# Fitting an antibody to an archaeal nitrogenase-like domain

How does an antibody grip a surface where oily and aromatic side chains lie among charged and polar ones? It must cover the hydrophobic groups without stranding their polar neighbors away from water. That is the problem at this largely helical site on a nitrogenase/oxidoreductase component 1 domain-containing protein from a Methanosarcinales archaeon. Binding was never measured; every structure and outcome here is a computed prediction.

Target sequence: MIAGACPIGVENTDLFLDNVSELTGRPVPVELRQNRGRLIDAIIDVQFKVAQKKVAIFADPDVASGMARFVHELWMDPAIVATGTESKEFVKDVQAIASQTGHEIEIIPGCDLYELHEAIKRVGVDLLMGNTHGKVIADDEKIAFARLGFPVYDRVGYQRIPIIGYNGGINLVDRIANAILDHGDA

Starting antibody Fv: VH: QVQLVQSGGEVKKPGASVKVSCKASGYTSTKYGISWVRQAPGQGLEWMGWILSPPQVGKYAQKVQGRVSMTIDTHTSTANMELRSLRSDDTAVYYCAKLELEKSKTEYRLGIDVWGQGTTVTVSS VL: DVVMTQSPLSLPVTLGQPASISCRSSQSLVDSDGDNFLSWFQQRPGQSPRRLIYKASNRASGVPDRFSGSGSGTDFTLKISRVEAEDVGVYYCMQNLDELFTFGGGTKVEIK

This is the structural model for those sequences.
């Protein structure tokens, strides 16, 4: 099964690098294999503190579907996967993830913030991953929040922090875990 | 509902390797975790390690560290355990067992749930 | 490693009577939330193990209510309120507080 186009997390990045290696005839560099190991170590460090927590994801289609697979790799539940774009490919990609993983996913293409908020109320989640506008929803529902995608009005540099590849995965693990742990401290 | 079916018994010579497979059926879980436990004749249960997917990561008992490899193929719902450089004291029944998450208030722990039927491995010169 | 010690090693029992098996750990099995991570397994002759109890006192699905677990910290007990012929076998405790699981040595239950 071909994962989404965005190489977020272990499996998606593995697939991307394998495709590049096949097309170029060159082996994956040792540095990238070392970065893969660092991502796996990061996942293990937090996995059982975040396991089975439910996540709502709101982002561009390829980021949202990539993130759905990555939160599954953290043993989390991608309960809502939404994008503001109408896209049949997005729906198909997330349906494949749900089938492969056994997660029950509410898939929402063409989603606005009102629809996202209503889905969160109906489903109940522990974490919202979204843009700055999603922060308001998270505050209202008293759930953890981790910033993703564009726009970023209240923090400089979030758009520049990589989320792609193994190093991007490490950044995401830290972001997700800190969001959940900081919220639990409250 | 969940069943774990293991590969058939094997007879091996010292120094060889053995690969035991464990296939899950009735299992639609989003996560695959398998623990391997062995039991020498007339002896108790000895934990060998576990393997999780995704991502694929294993932890091994110190006694077998360096000689054991564990993998999961999520496409076929099959776990494999390979034990290398076999010795006569590796003669045992090898069990796979499904890992499950046991909930605490703030986190989870891995526990053992359903067991396979066992695979007898005999190492004799 | 966490060392698990079971007693007795052999337990002859009379049908219909209660039986009690002890398990002691070298370290506390209590997590920061106050939960104990100890499991009990039954292995009937010629069969693979079967889970009876998890988290010290929770009965696994399909396990008869004559089986109960108790204890905290380092001392744990499995009780069978009324032993039946099918209860013959070896009983093992296992700690799963640590990611490196360890089993007790087993207690063989036999009918007198």
């Amino acid at each position: 099964m071909i994962a989404g186009a965005c190489p977020i997390g272990v499996e998606n990045t593995d697939l991307f690098l394998d495709n590049v290696s096949e097309l170029t005839g060159r082996p994956v560099p040792v540095e990238l294999r070392q970065n893969r190991g660092r991502l796996i170590d990061a996942i293990i460090d937090v996995q059982f503190k975040v396991a089975q927590k439910k996540v709502a994801i709101f982002a561009d289609p390829d980021v949202a579907s990539g993130m759905a697979r990555f939160v599954h790799e953290l043993w989390m539940d991608p309960a809502i996967v939404a994008t503001g774009t109408e896209s049949k490919e997005f729906v198909k990609d997330v349906q494949a993830i749900a089938s492969q993983t056994g997660h029950e996913i509410e898939i929402i293409p063409g989603c606005d913030l009102y629809e996202l908020h209503e889905a969160i109320k109906r489903v109940g989640v522990d974490l919202l991953m979204g843009n700055t506008h999603g922060k308001v929803i998270a505050d209202d529902e008293k759930i953890a929040f981790a910033r993703l995608g564009f726009p970023v009005y209240d923090r400089v540099g979030y758009q520049r922090i990589p989320i792609i590849g193994y190093n991007g995965g490490i950044n995401l693990v830290d972001r997700i875990a800190n969001a959940i742990l900081d919220h639990g401290d409250a | 509902q969940v069943q774990l079916v293991q590969s058939g018994g094997e007879v091996k010579k010292p120094g060889a390797s053995v690969k035991v497979s464990c296939k899950a059926s009735g299992y639609t879980s989003t996560k695959y975790g398998i623990s391997w436990v062995r039991q020498a004749p007339g002896q108790g249960l000895e934990w060998m390690g576990w393997i999780l997917s995704p991502p694929q990561v294993g932890k091994y008992a110190q006694k077998v560290q360096g000689r054991v490899s564990m993998t999961i193929d999520t496409h076929t719902s099959t776990a494999n355990m390979e034990l290398r450089s076999l010795r006569s004291d590796d003669t045992a029944v090898y069990y796979c067992a499904k890992l499950e998450l046991e909930k605490s208030k703030t986190e989870y722990r891995l526990g053992i749930d359903v067991w396979g039927q066992g695979t007898t491995v005999t190492v004799s010169s | 490693d966490v060392v698990m010690t079971q007693s007795p090693l052999s337990l002859p029992v009379t049908l219909g009577q209660p039986a009690s098996i002890s398990c002691r750990s070298s370290q506390s099995l209590v997590d920061s939330d106050g939960d104990n991570f100890l499991s009990w397994f039954q292995q009937r002759p010629g069969q693979s193990p079967r889970r009876l109890i998890y988290k010290a006192s929770n009965r696994a699905s399909g396990v008869p209510d004559r089986f109960s677990g108790s204890g905290s910290g380092t001392d744990f007990t499995l009780k069978i309120s009324r032993v039946e012929a099918e209860d013959v076998g070896v009983y093992y405790c296992m700690q799963n507080l640590d990611e490196l699981f360890t089993f007790g040595g087993g207690t063989k239950v036999e009918i007198k």

HC and LC denote the antibody's heavy and light chains, each numbered sequentially. Every mutant is built on the baseline, the best design so far.

## HC Tyr108 to Ser and Leu110 to Tyr

In CDR-H3, HC Tyr108 lies against target Ala51 and Gln52 and shares a backbone hydrogen bond with target Phe48, which HC Leu110 also touches. What happens with Ser at 108 and Tyr at 110?

The mutant is predicted to bind more weakly, and its placement becomes uncertain. Either the lost ring or the added bulk could be responsible.

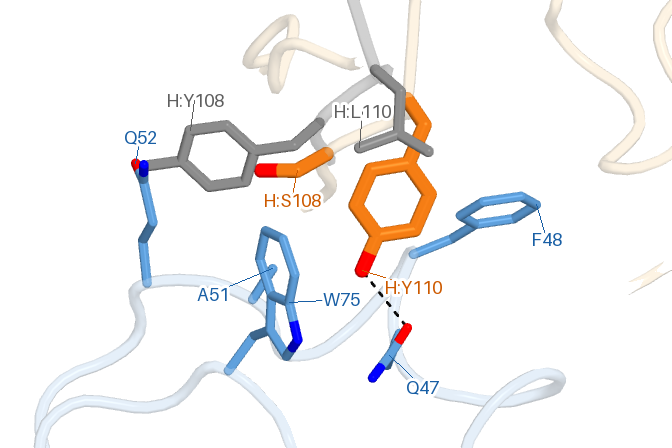
HC Tyr108 to Ser and Leu110 to Tyr, with old side chains gray, new ones orange, and target residues, including Phe48, Ala51 and Gln52, blue. Each close-up shows one of several predicted models, with close polar atoms joined by dashes; the text follows the consensus of the predictions, so the two can differ.

## HC Pro54 to Tyr and Leu110 to Phe

HC Pro54, in CDR-H2, meets target His72 and Glu73, and its backbone hydrogen-bonds to target Trp75. Is there room for Tyr here, together with Phe replacing HC Leu110 beside target Phe48?

Predicted binding weakens, and no reliable docking emerges. Both mutations add bulk, so crowding at either position is plausible.

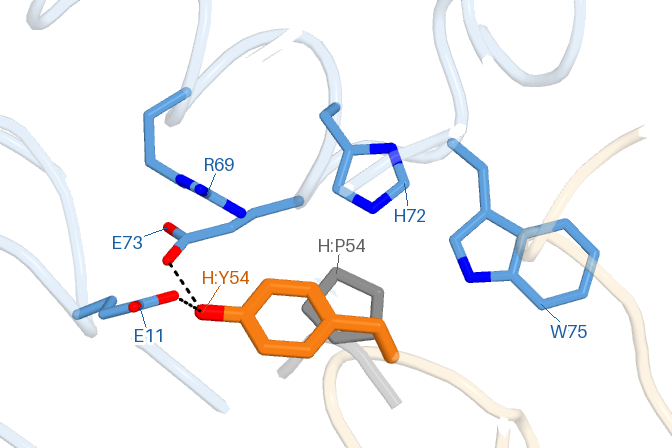
HC Pro54 to Tyr near target His72, Glu73 and Trp75.

## HC Leu101 to Val and Tyr108 to Arg

HC Leu101, in CDR-H3, nestles against target Phe48, Gln52 and Trp75. Can it shorten to Val while HC Tyr108, beside target Ala51 and Gln52, becomes Arg?

This pair is predicted to bind more weakly, with no dependable contacts to inspect. Val may fall short of the aromatic rings, or Arg may be unwelcome near target Lys49.

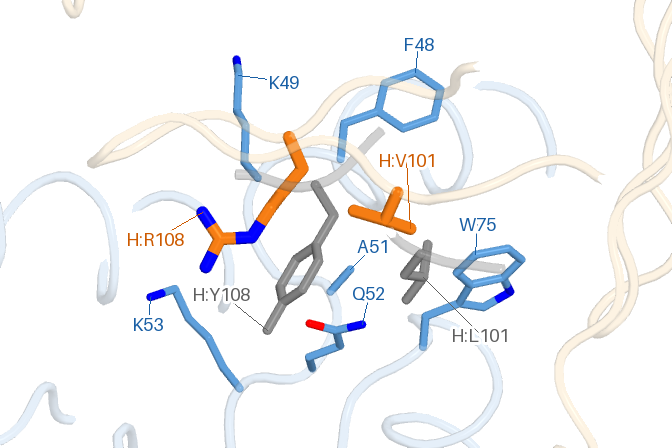
HC Leu101 to Val and Tyr108 to Arg near target Phe48, Lys49, Gln52 and Trp75.

## HC Ser29 to Asn and Leu101 to Tyr

HC Ser29, in CDR-H1, only grazes target Thr101. What if it becomes Asn while HC Leu101, against the target's aromatic pair, becomes Tyr?

Weaker binding is predicted, and the complex is poorly defined. The more engaged position, 101, is the likelier cause, though the pairing leaves that open.

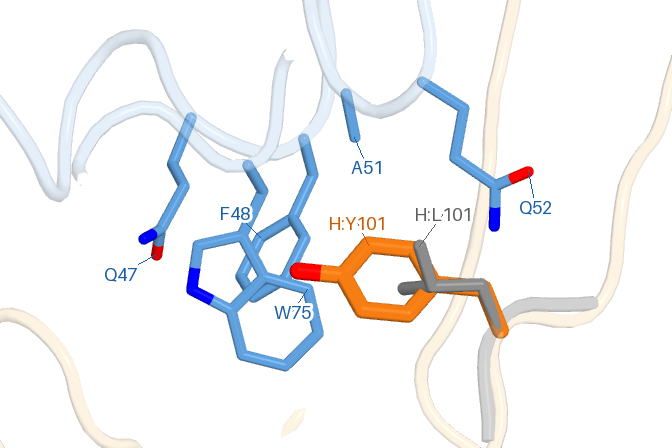
HC Leu101 to Tyr, overlaid on the baseline pose, near target Phe48, Gln52 and Trp75.

## HC Leu101 to Trp

How does Trp alone fare where HC Leu101 meets target Phe48, Gln52 and Trp75?

The antibody is predicted to bind more weakly and has no clear resting place. Trp offers ample hydrophobic surface, so shape is probably the difficulty.

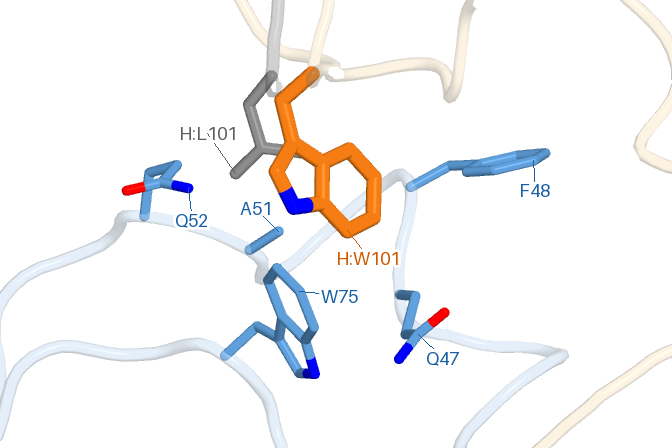
HC Leu101 to Trp beside target Phe48, Gln52 and Trp75.

## HC Pro54 to Gln

HC Pro54 rests on polar partners, target His72 and Glu73. Would Gln suit them?

The mutant is predicted to bind much more weakly, and cannot be placed reliably. A long, flexible side chain may fit poorly where compact proline sits.

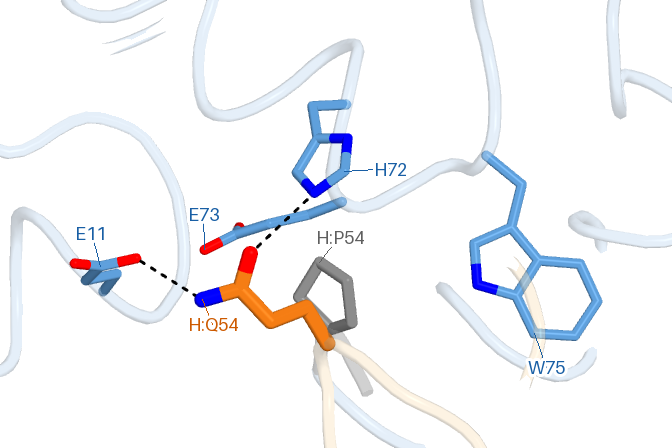
HC Pro54 to Gln beside target His72, Glu73 and Trp75.

## HC Thr30 to Arg and Glu107 to Ser

HC Thr30, in CDR-H1, contacts target Thr101, while HC Glu107, in CDR-H3, brushes target Phe48 and Lys49. What follows from Arg at 30 and Ser at 107?

This mutant is predicted to bind more tightly and becomes the baseline. Arg30 keeps the Thr101 contact, Ser107 settles against Lys49, and HC Tyr108 trades packing on target Gln52 for Phe48. The smaller serine may let the loop sit closer, but neither mutation is tested alone.

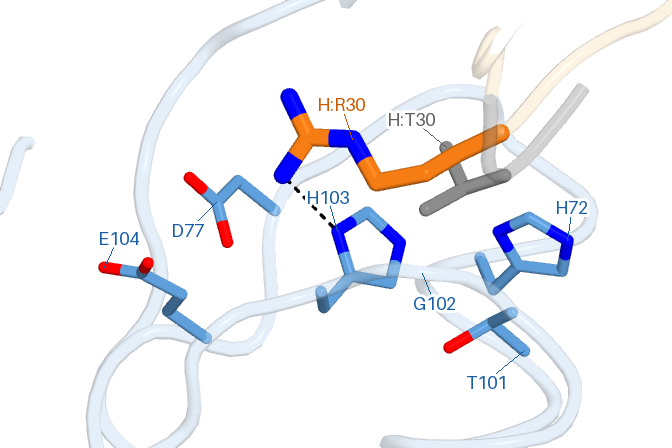
HC Thr30 to Arg near target His72, Asp77, Thr101 and Glu104.

## HC Leu101 to Thr

Can a small, polar Thr take over from HC Leu101 against target Phe48, Gln52 and Trp75?

Predicted binding is far weaker, and the docking becomes doubtful. Thr probably lacks the reach and hydrophobic surface to cover the rings.

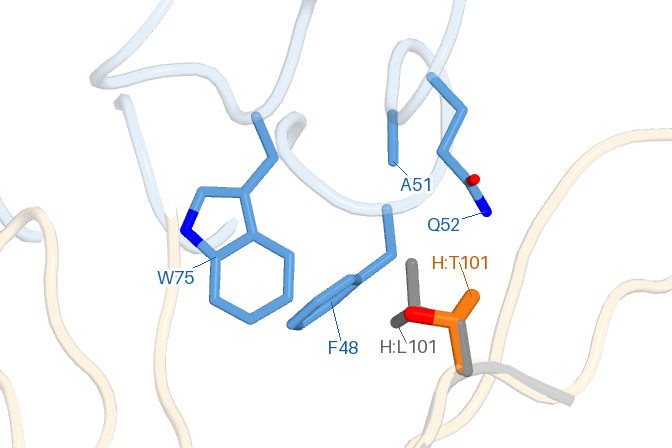
HC Leu101 to Thr, overlaid on the baseline pose, near target Phe48, Gln52 and Trp75.

## HC Leu101 to Phe

What about replacing HC Leu101 with Phe, offering those same target rings a nonpolar ring?

It is predicted to bind much more weakly, again without a trustworthy arrangement. Hydrophobicity alone seems insufficient: a rigid, flat ring may not fit where branched leucine does.

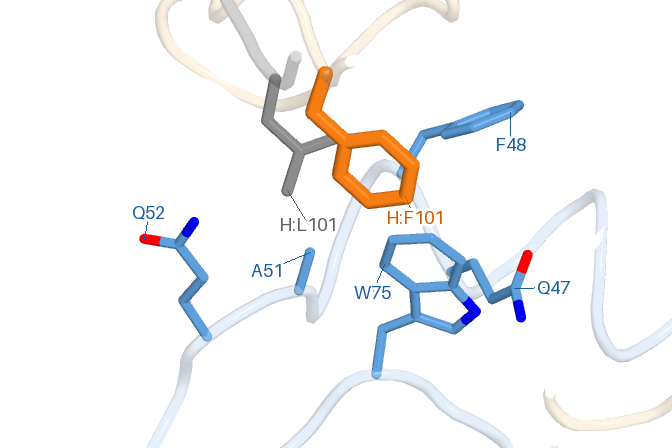
HC Leu101 to Phe beside target Phe48, Gln52 and Trp75.

## HC Pro55 to Glu

In CDR-H2, HC Pro55 leans on Ile40 and Ile43 of a target helix. What does Glu do here?

Far weaker binding is predicted, leaving the interface unresolved. A likely reason is the cost of stripping water from a carboxylate beside isoleucines, perhaps compounded by repulsion from target Glu73.

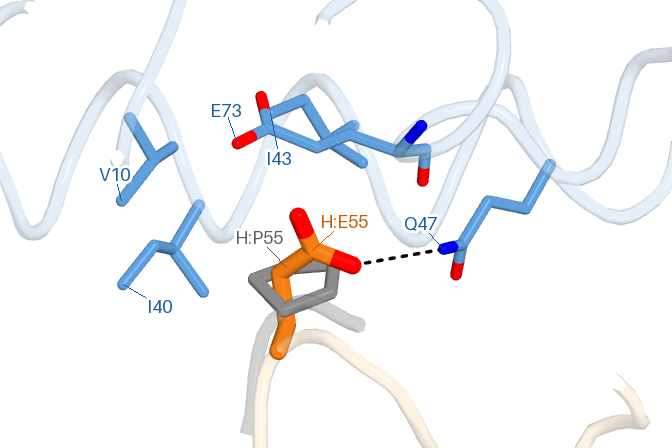
HC Pro55 to Glu near target Ile40, Ile43 and Glu73.

## HC Lys31 to Val and Pro54 to Thr

HC Lys31, in CDR-H1, lies on target Trp75. HC Pro54 touches target His72 and Glu73, with backbone hydrogen bonds to target Gln47 and Trp75. What if they become Val and Thr, respectively?

Predicted binding is about the same, so the baseline stays. Thr54 keeps the hydrogen bonds and the Glu73 contact, while Val31 finds no lasting partner. The antibody shifts: HC Ser29 reaches target Gly102 and His103, and HC Tyr32 hydrogen-bonds to target Gln52, while HC Arg30, Leu52 and Val57 release target Thr101, Phe48 and Ile40, respectively. These gains and losses may cancel.

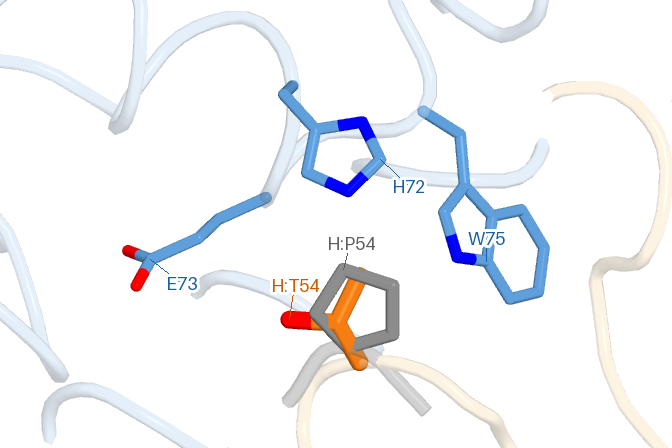
HC Pro54 to Thr beside target His72, Glu73 and Trp75.

## HC Leu101 to Asn and Thr106 to Glu

HC Thr106, in CDR-H3, skims target Lys49. What comes of Glu there, with Asn replacing HC Leu101 against target Phe48, Gln52 and Trp75?

The pair is predicted to bind much more weakly, with a placement too uncertain to show any salt bridge. Asn is near leucine in size but polar, which could explain the loss, although Glu106 may contribute.

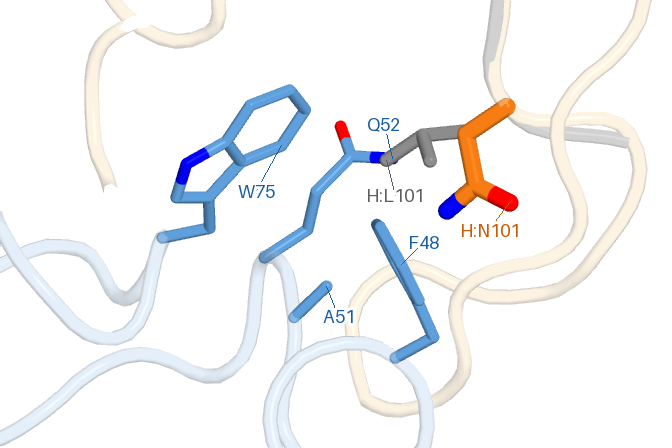
HC Leu101 to Asn, overlaid on the baseline pose, near target Phe48, Gln52 and Trp75.

## HC Pro55 to Thr

Return to HC Pro55, on target Ile40 and Ile43. What does Thr do here?

The mutant is predicted to bind much more tightly, and Thr55 joins the baseline. It retains only Ile40. Elsewhere, HC Tyr27 gains target Thr101 and Gly102, and HC Tyr32 hydrogen-bonds to target Gln52, while HC Arg30, Lys31 and Leu52 lose their packing on target Thr101, Trp75 and Phe48, respectively. The local contacts do not explain so large a gain. Perhaps a small, uncharged residue free of proline's ring lets the loops resettle.

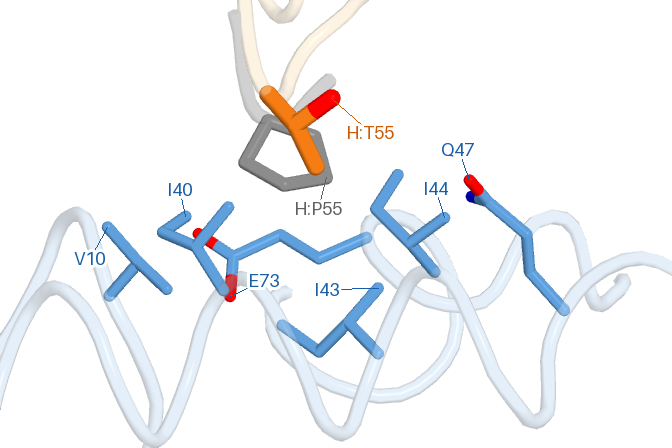
HC Pro55 to Thr near target Ile40, Ile43 and Ile44.

## HC Lys31 to Val and Tyr108 to Val

HC Lys31 now only brushes target Trp75 and His103. HC Tyr108 contacts target Ala51 and Gln52, hydrogen-bonding to Gln52 and the Phe48 backbone. How does Val at both positions fare?

Tighter binding is predicted, and both mutations are carried forward. Val108 keeps the backbone bond and fits against Phe48 and Ala51. Val31 has no stable partner, but HC Arg30 now lies on target His72 and Trp75 and hydrogen-bonds to the His72 backbone, as HC Tyr27 leaves target Thr101 and Gly102. Removing lysine may make way for Arg30, yet Val31 brought no net gain in its earlier pairing, so credit remains unassigned.

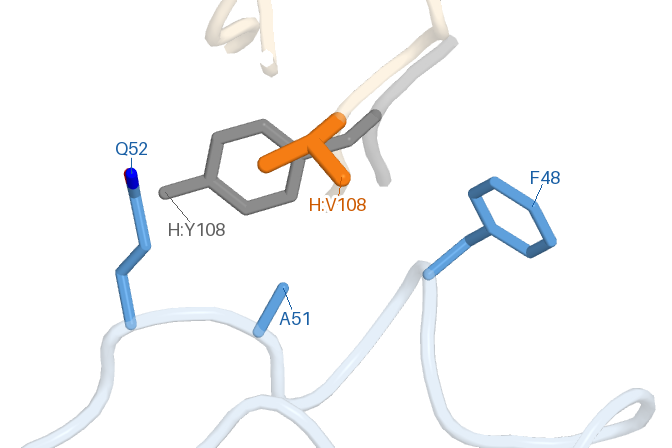
HC Tyr108 to Val beside target Phe48, Ala51 and Gln52.

## HC Thr55 to Phe

HC Thr55 touches target Ile40 in a hydrophobic patch. Does Phe suit that spot?

This mutant is predicted to bind far more weakly. Phe55 reaches target Val10, Ile40, Ile43 and Glu73, but HC Pro54 loses target Glu73 and HC Leu110 loses target Trp75. The ring may act as a wedge, gaining local contact at the expense of the wider fit.

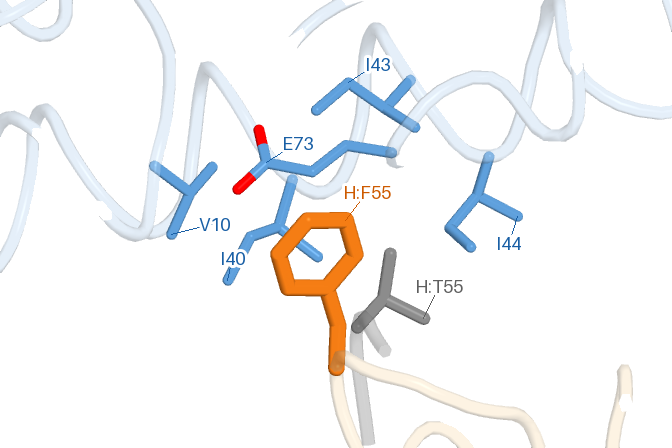
HC Thr55 to Phe near target Val10, Ile40, Ile43 and Glu73.

## HC Thr106 to Ser and Val108 to Ser

HC Thr106 grazes target Lys49, and HC Val108 sits against target Phe48 and Ala51. What if both become Ser?

Predicted binding is essentially unchanged, and the baseline stands. Ser106 still grazes Lys49, while Ser108 gives up the packing but keeps the backbone bond to Phe48. That bond may matter more than the side chain, which casts suspicion on Tyr110 in the first mutant, although the background differs.

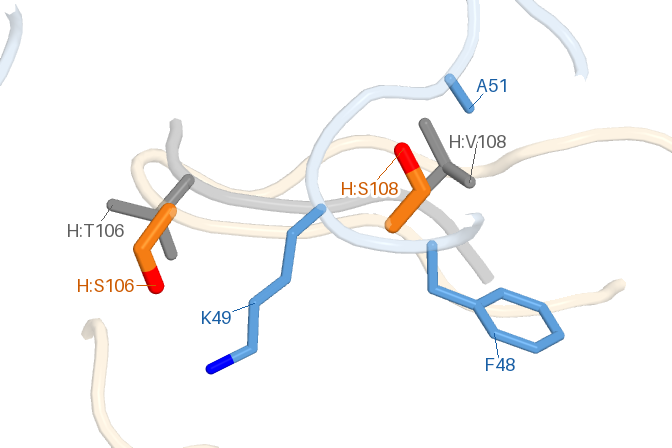
HC Thr106 to Ser and Val108 to Ser near target Phe48, Lys49 and Ala51.

## What does this target ask of a binder?

The best design combines HC Thr30 to Arg, Lys31 to Val, Pro55 to Thr, Glu107 to Ser and Tyr108 to Val, with the LC unchanged. It is predicted to bind far more tightly than the start, through a confidently modelled interface.

Its sequence: VH: QVQLVQSGGEVKKPGASVKVSCKASGYTSRVYGISWVRQAPGQGLEWMGWILSPTQVGKYAQKVQGRVSMTIDTHTSTANMELRSLRSDDTAVYYCAKLELEKSKTSVRLGIDVWGQGTTVTVSS VL: DVVMTQSPLSLPVTLGQPASISCRSSQSLVDSDGDNFLSWFQQRPGQSPRRLIYKASNRASGVPDRFSGSGSGTDFTLKISRVEAEDVGVYYCMQNLDELFTFGGGTKVEIK

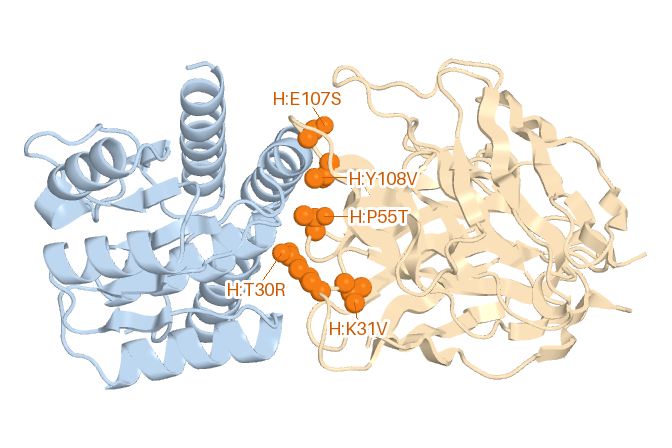
The whole final complex, with the target pale blue, the antibody pale orange and the mutated side chains as orange spheres.

The predictions favor aliphatic cover for target Phe48 and Trp75, supplied by HC Leu52, Leu101, Val108 and Leu110. Leucine looks especially important at HC 101, where Trp, Phe and Thr each weaken predicted binding on their own. Hydrogen bonds surround this core: HC Arg30 to the target His72 backbone, HC Tyr32 to target Gln52, the HC Ser53 backbone to target Trp75, and framework HC His75 to target Glu11. At HC 108, either Val or Ser supports the backbone bond to target Phe48.

Elsewhere, the predictions prefer compact, uncharged side chains: Thr at HC 55 against target Ile40, Pro or possibly Thr at HC 54, and perhaps Ser at HC 107. They argue against negative charge or a large ring at HC 55, long side chains at HC 54 and, less certainly, aromatics at HC 110, which appear only in paired mutations.